# Tuning a nanobody against a bacterial DUF4911 protein

An arginine on one strand of the target, a bacterial DUF4911 domain-containing protein, hydrogen-bonds to the backbone of the nanobody's CDR3 loop. Around it lies a site built mostly of strands, mixing nonpolar side chains with accessible backbone.

Target sequence: MSIMRSDVLYLRLARAEVAFFRFLLEACDGLAMFTSLGADQAGREVLCLRFAPGARAEVLRMLDGCAPNCTPKVLA

Starting nanobody: QVQLVESGGALVQPGGSLRLSCAASGFTFSDYLMRWYRQAPGKEREWVAAIVIPINVKTYEDSVKGRFTISRDDARNTVYLQMNSLKPEDTAVYYCAAVNVYHLSENYGEEDFDHWGQGTQVTVSS

Predicted starting complex, target first:
């Protein structure tokens, strides 16, 4: 998979889980930052997760490890 | 040059509907986030709805959920705001704005937006 043009992932998660996700990222020593874009009609929060191009694999591993405390869905 | 031009603002009765358009020129908006903002007299500008163009994801401010719908037409490079069940509190100048998603800050707000339209007036009055 090419990650040369991918320094953003979009995530959807429960609004209640956003605080935990922010805490988790703060513990990851600058791996990524996110911007909350607001909630969709169903009330689910949408995040724009930004990271260095070479960090994609590490970011995906971090997202896989979030369960069961939060379950972000990668949108793209 | 990038330009955003809003249209469709009008005077309507409470409970009525309007559709606003935001025509973009000077860029294809495929890497952009587009937002509608509004500013009522004597109030600060507030966001209303957003669309994340690359993934067609739509978000809304709580007071407009279920009444307003943001959408796009890629062929016309245009974003729409369908406003239903309008209330006098929706009276405002409505602006569209665009930001490249790679330029978003952690404290995402109106200062992040690179491009703004001139606004279109919506008045909801009996």
């Amino acid at each position: 998979m090419s990650i040369m043009r991918s320094d953003v992932l979009y995530l959807r998660l429960a609004r209640a889980e956003v605080a935990f996700f922010r805490f988790l990222l703060e513990a990851c020593d600058g791996l990524a930052m996110f911007t909350s874009l607001g909630a969709d009609q169903a009330g689910r929060e949408v995040l724009c997760l930004r990271f260095a191009p070479g960090a994609r694999a590490e970011v995906l591993r971090m997202l896989d490890g979030c369960a069961p405390n939060c379950t972000p869905k990668v949108l793209a | 040059q990038v330009q955003l031009v809003e249209s469709g603002g009008a005077l309507v009765q409470p409970g009525g509907s309007l559709r606003l358009s935001c025509a973009a020129s000077g860029f294809t908006f495929s890497d952009y986030l587009m937002r509608w903002y509004r500013q009522a007299p004597g109030k600060e500008r507030e966001w209303v709805a957003a669309i994340v163009i690359p993934i067609n994801v739509k978000t809304y401010e709580d007071s407009v959920k279920g009444r307003f719908t943001i959408s796009r037409d890629d062929a016309r490079n245009t974003v729409y705001l369908q406003m239903n069940s309008l209330k006098p509190e929706d009276t405002a100048v409505y602006y569209c704005a665009a930001v490249n998603v790679y330029h978003l800050s952690e404290n995402y707000g109106e200062e992040d937006f690179d491009h703004w339209g001139q606004g279109t007036q919506v008045t909801v009055s009996s």

Every structure and every shift in binding described here comes from computation, not measurement. Residues are numbered sequentially along each chain, without an antibody numbering scheme. All changes are in the binder, and each variant is compared with the parent sequence, the best design so far, which is replaced only when a variant outranks it.

## 1. L33->D and Y102->G

With L33->D and Y102->G, binding is expected to decrease sharply relative to the parent sequence. In the parent, L33 of CDR1 rests on target L37, while Y102 of CDR3 touches target V8 and bonds through its backbone to that arginine, R50. The variant has no reliable pose, so neither change can be singled out.

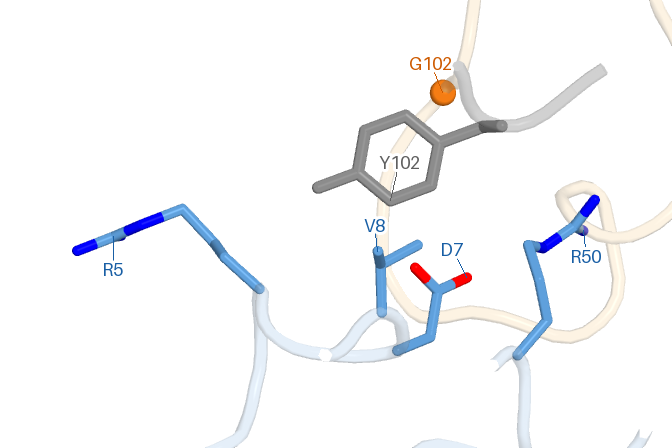
Y102->G laid onto the parent's pose, with the old side chain gray, the new residue orange and target R5, D7, V8 and R50 blue. Throughout, dashed lines are the polar contacts of just the one model drawn; a bond that most other predictions lack is treated as absent in the text.

## 2. Y102->F and L104->Y

With Y102->F and L104->Y in place, predicted binding falls. The first removes a hydroxyl, and the second puts a large ring where a CDR3 leucine meets target C48. Crowding is plausible, but the pose is too uncertain to show it.

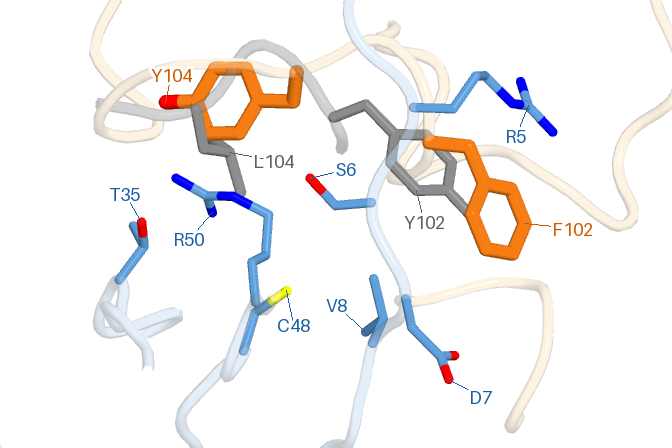
Y102->F and L104->Y near target V8, T35, C48 and R50.

## 3. V57->D and S105->Q

Computed against the parent sequence, V57->D with S105->Q is negative for binding. In CDR2, position 57 trades nonpolar contact with target V46 for a salt bridge to target R12, while Q105 keeps the backbone hydrogen bond to target T35. Binder L33 and T59 both lose target L37. The salt bridge and new packing by binder V52 and P54 apparently fail to compensate.

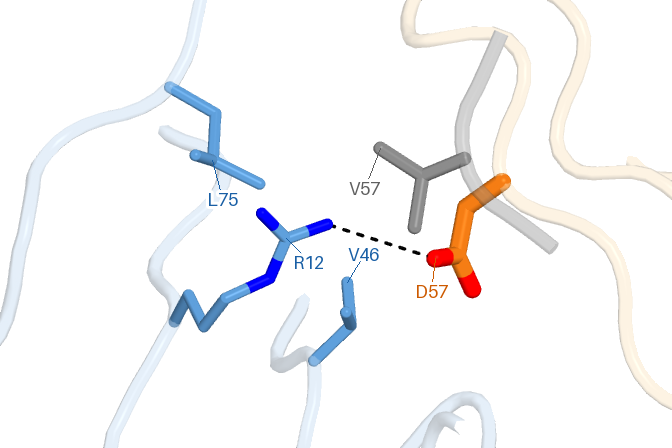
V57->D beside target R12, V46 and L75.

## 4. I55->F and Y108->R

Once I55->F and Y108->R are introduced, binding is expected to drop far below that of the parent sequence. I55 originally lies against target Y10 and L75, and Y108 against target T35 and L37. Added bulk or charge could disturb these patches, though there is no dependable pose to check.

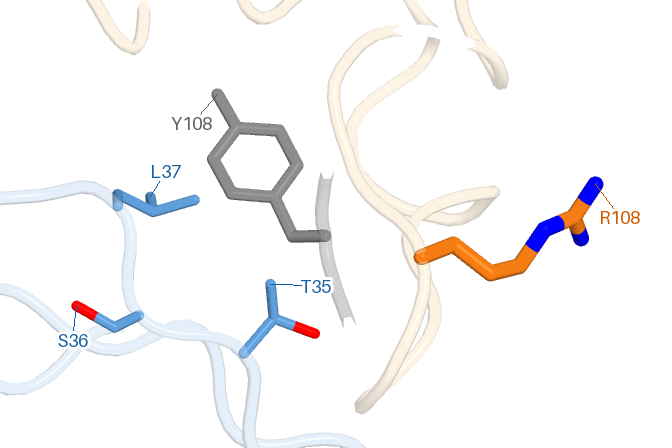
Y108->R beside target T35, S36 and L37.

## 5. Y102->I

With Y102->I alone, predicted binding falls. The backbone bond to target R50 survives, but contact with target V8 goes, and binder L104 leaves target C48. Isoleucine branches close to the backbone and may alter how the loop sits.

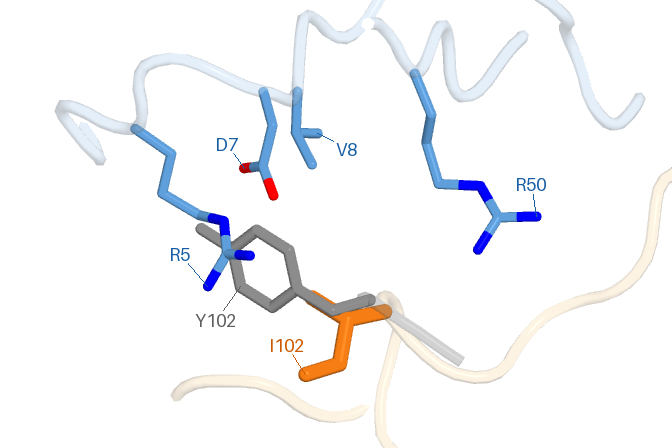
Y102->I among target R5, D7, V8 and R50.

## 6. L104->W

The computed effect of L104->W on binding is negative. Leucine contacts target C48 and bonds through its backbone to target R50, whereas tryptophan only grazes R50. Binder Y102 also loses its bond to that arginine, and binder L33 and I55 lose packing. The indole seems too large to fit without displacing its neighbors.

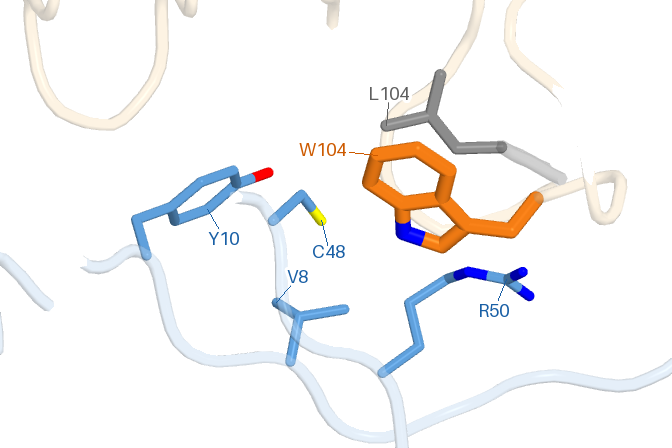
L104->W, with the parent laid onto the new pose, near target V8, Y10, C48 and R50.

## 7. Y102->Q and S105->D

For Y102->Q with S105->D, binding is expected to stay about level with the parent sequence, which is retained. Both positions keep their backbone bonds, to target R50 and T35 respectively. Position 102 loses target V8 and binder L33 loses target L37, while binder I55 gains target A76. Backbone bonds can survive a change of side chain, which may explain the tolerance.

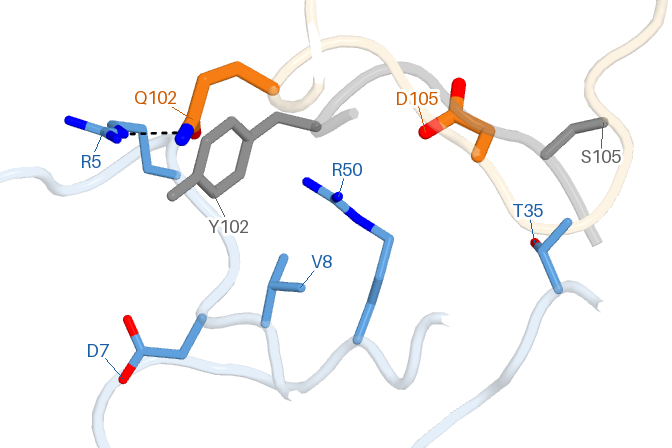
Y102->Q and S105->D near target V8, T35 and R50.

## 8. T59->L

With T59->L in place, predicted binding rises. This CDR2 threonine hydrogen-bonds to the backbone of target L37 and nestles against L37, G38, A39 and V46. Leucine gives up the bond, keeps the packing and also reaches target D40. Broader nonpolar coverage appears to be worth more here than the polar link. L59 is carried forward.

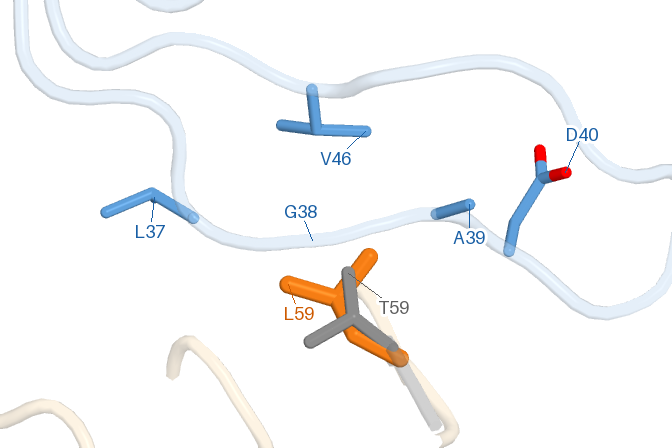
T59->L against target L37, G38, A39, D40 and V46.

## 9. D31->W and V101->W

Computed against the new parent sequence, D31->W with V101->W is strongly negative for binding. In CDR1, D31 forms a salt bridge with target R5, whereas W31 finds no lasting partner. W101 reaches target M4 and V8, where valine made little contact of any kind, but binder Y102 loses V8. Either the missing charge pair or competition for space could contribute.

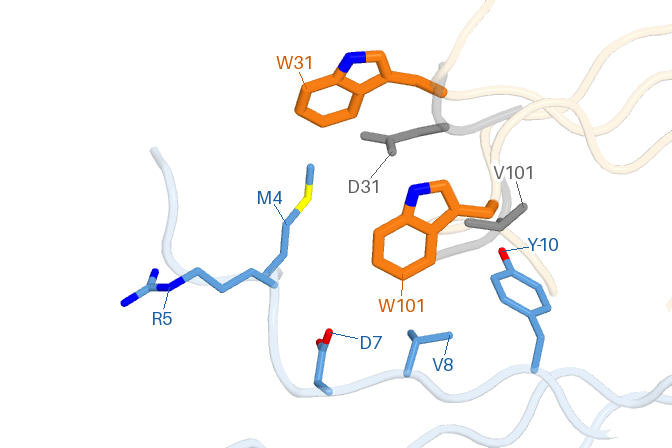
V101->W and D31->W near target M4, R5, V8 and Y10.

## 10. V57->F and Y102->D

Once V57->F and Y102->D are introduced, binding is expected to increase over the parent sequence. F57 keeps target V46 and spreads across target L37 through D40, although binder L33 and L59 lose L37. D102 gives up tyrosine's packing against target R5 and V8, adds hydrogen bonds to target S6 and retains the backbone bond to target R50. The ring's wider reach or the polar bonds could account for the gain. Both changes are carried forward.

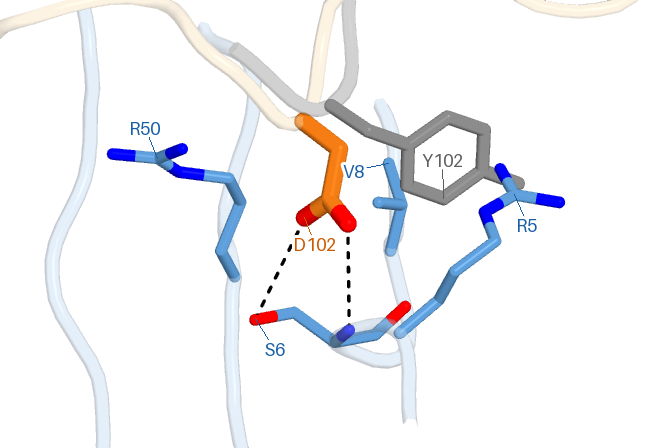
Y102->D among target R5, S6, V8 and R50.

## 11. L104->N

With L104->N, predicted binding falls steeply. In this parent, L104 leans on target T35 while its backbone bonds to target R50. Asparagine is similar in size but polar, suggesting that nonpolar character matters, though the variant cannot be placed reliably.

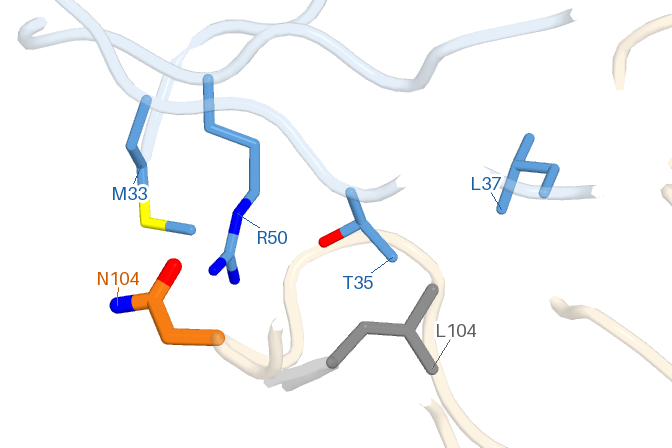
L104->N laid onto the parent's pose, near target M33, T35, L37 and R50.

## 12. E106->Y and Y108->F

The computed outcome of E106->Y with Y108->F is negative for binding. E106 in CDR3 pairs with R22 on a target helix and touches target M33. Tyrosine instead lies against target R22 and F34, without the salt bridge. F108 preserves contact with target T35 and L37, so the lost charge is the likelier cause, though it is not isolated.

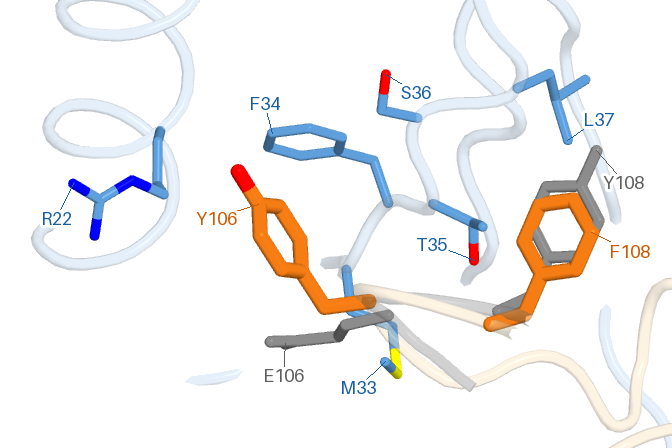
E106->Y and Y108->F near target R22, M33, F34, T35 and L37.

## 13. F57->I and H103->E

For F57->I with H103->E, binding is expected to decrease relative to the parent sequence. Isoleucine touches target V46 and L75 but no longer covers target L37 through D40. Position 103 only brushes target R50 in either form. The pose shifts, rearranging the packing and breaking the salt bridge from binder D31 to target R5, so the cost may be spread across the interface.

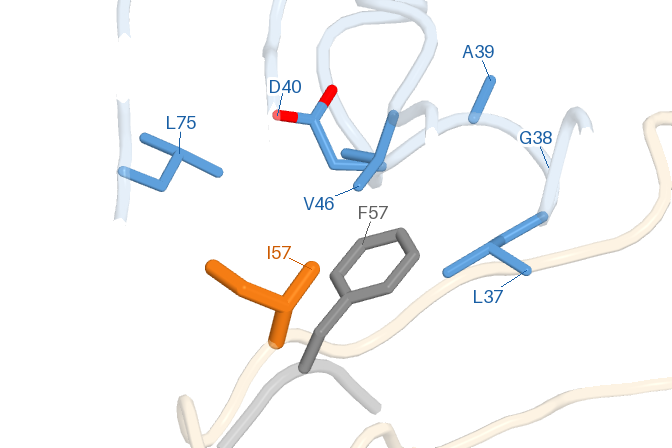
F57->I beside target L37 through D40, V46 and L75.

## 14. V52->Y and S105->N

With V52->Y and S105->N in place, predicted binding falls sharply. V52 in CDR2 sits against target L37, and the backbone of S105 bonds to target T35. Tyrosine may overfill the valine's space, but without a trustworthy pose the cause stays open.

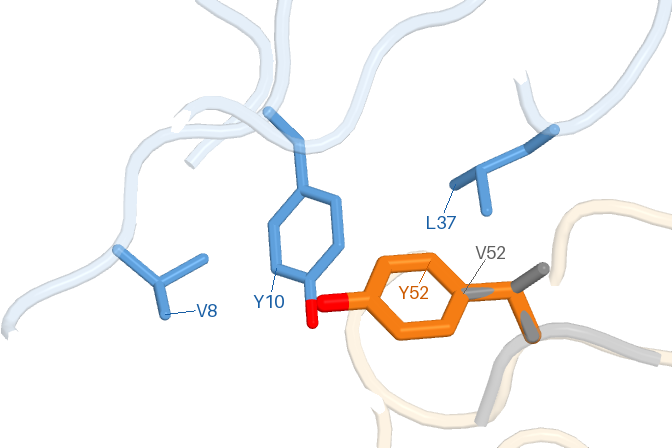
V52->Y laid onto the parent's pose, near target V8, Y10 and L37.

## 15. S105->R and E106->R

Computed against the parent sequence, S105->R with E106->R is strongly negative for binding. R105 keeps the backbone bond to target T35. R106 finds a salt bridge to target E26 but puts positive charge beside target R22, glutamate's former partner. Repulsion is a plausible cause, although R105 may contribute too.

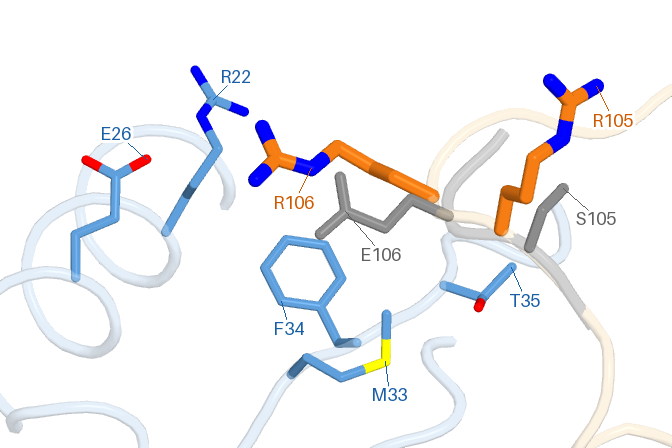
E106->R and S105->R near target R22, E26, M33 and T35.

## 16. V101->L and D102->E

Once V101->L and D102->E are introduced, binding is expected to decrease. Position 101 moves from target C48 to Y10. Glutamate, a carbon longer than aspartate, still touches target S6 but loses the hydrogen bonds to it and to target R50. Binder Y108 also leaves target L37. Even conservative changes can apparently unsettle this loop.

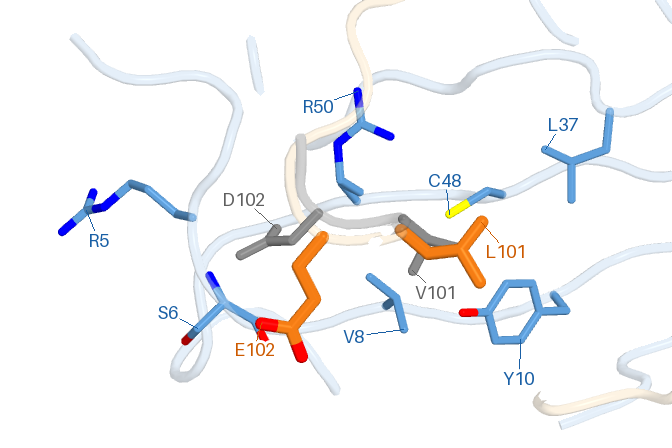
D102->E and V101->L near target S6, Y10, C48 and R50.

## 17. D102->G and Y108->L

With D102->G and Y108->L in place, predicted binding rises. Glycine drops the bonds to target S6 but keeps the backbone bond to target R50. L108 only skims target T35 and S36, where tyrosine rested on T35 and L37.

These local losses do not explain the gain. The smaller residues may let the loops settle differently: binder D31 now packs against target R5, binder N100 hydrogen-bonds to it, and binder V52 regains target Y10. Both changes are carried forward.

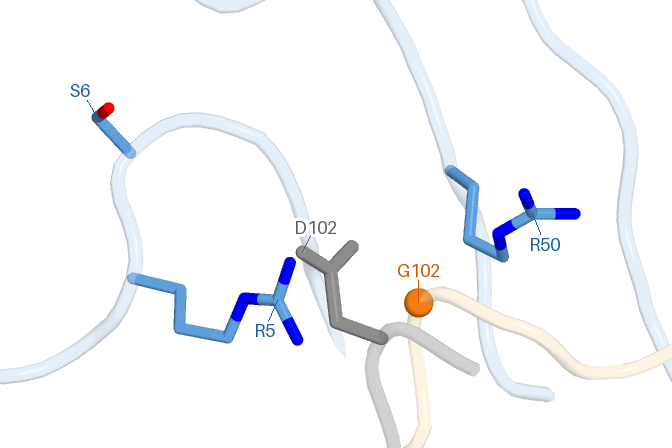
D102->G beside target R5, S6 and R50.

## 18. L104->G

The computed effect of L104->G on binding is strongly negative. The backbone bond to target R50 remains, but leucine's packing against target T35 and C48 disappears. New contacts elsewhere, including a backbone bond from binder E106 to target S36, do not make up the loss. This suggests that the leucine side chain itself matters, through packing or by steadying the loop.

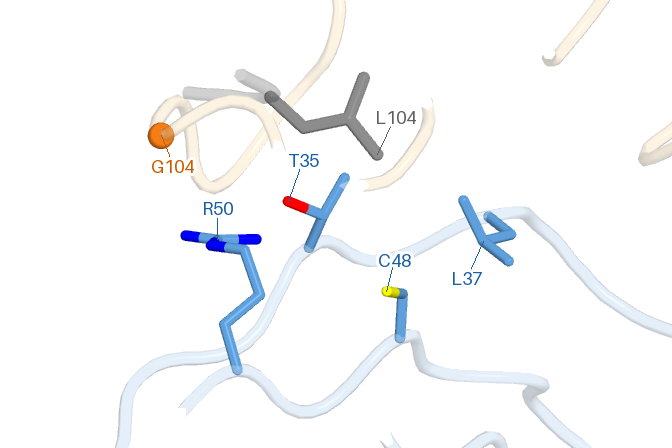
L104->G among target T35, L37, C48 and R50.

## 19. L59->Y and S105->N

For L59->Y with S105->N, binding is expected to fall far below that of the parent sequence. Y59 keeps target G38 and adds packing and a hydrogen bond at target L37, while N105 retains the backbone bond to target T35. However, binder F57 loses target L37, and binder N100 and V101 lose target R5. The local gains may come at the expense of the overall fit.

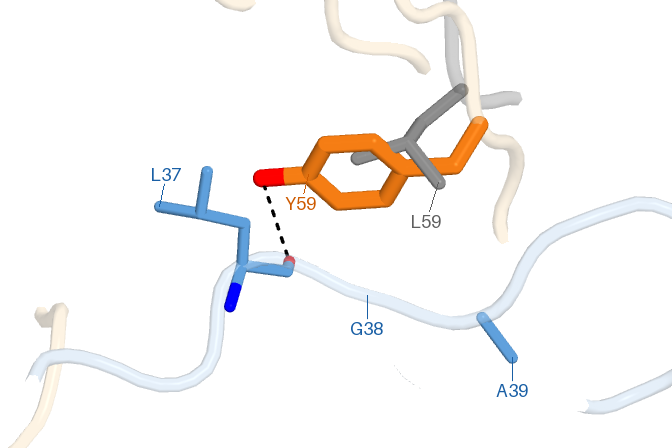
L59->Y beside target L37, G38 and A39.

## The resulting design

Variant 17 is the best overall, with predicted binding far better than the start. Its net changes are V57->F, T59->L, Y102->G and Y108->L.

Final nanobody: QVQLVESGGALVQPGGSLRLSCAASGFTFSDYLMRWYRQAPGKEREWVAAIVIPINFKLYEDSVKGRFTISRDDARNTVYLQMNSLKPEDTAVYYCAAVNVGHLSENLGEEDFDHWGQGTQVTVSS

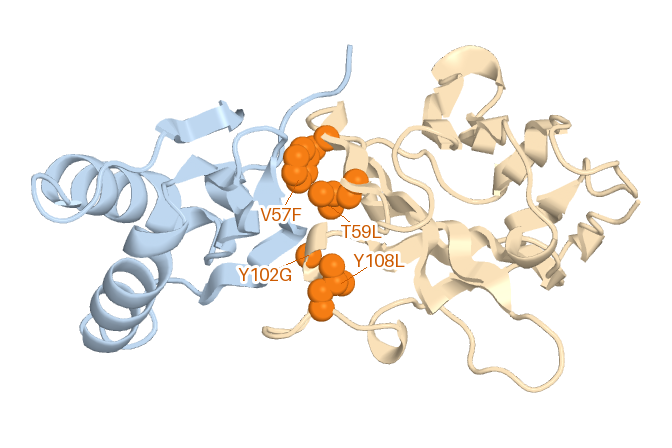
The whole final complex, with the target pale blue, the binder pale orange and side chains that differ from the start as orange spheres.

## What this target wants from a binder

The predictions favor a nonpolar CDR2 face: phenylalanine at 57 across target L37 through D40 and V46, leucine at 59 beside it, and V52, P54 and I55 against target Y10.

In CDR3, they favor backbone hydrogen bonds from 102 and 104 to target R50 and from 105 to target T35. Leucine at 104 is the clearest preference, since tryptophan, asparagine and glycine each lower predicted binding on their own. Position 102 accepts glycine or some polar residues, and 108 accepts leucine, though the evidence comes from paired changes.

Acidic residues at binder 31 and 106 appear to suit target R5 and R22. The predictions argue against isoleucine at 102 and, less certainly because the changes came in pairs, against positive charge at 106 or 108, aspartate at 33 or 57, and aromatic rings at 52, 55, 59 or 101.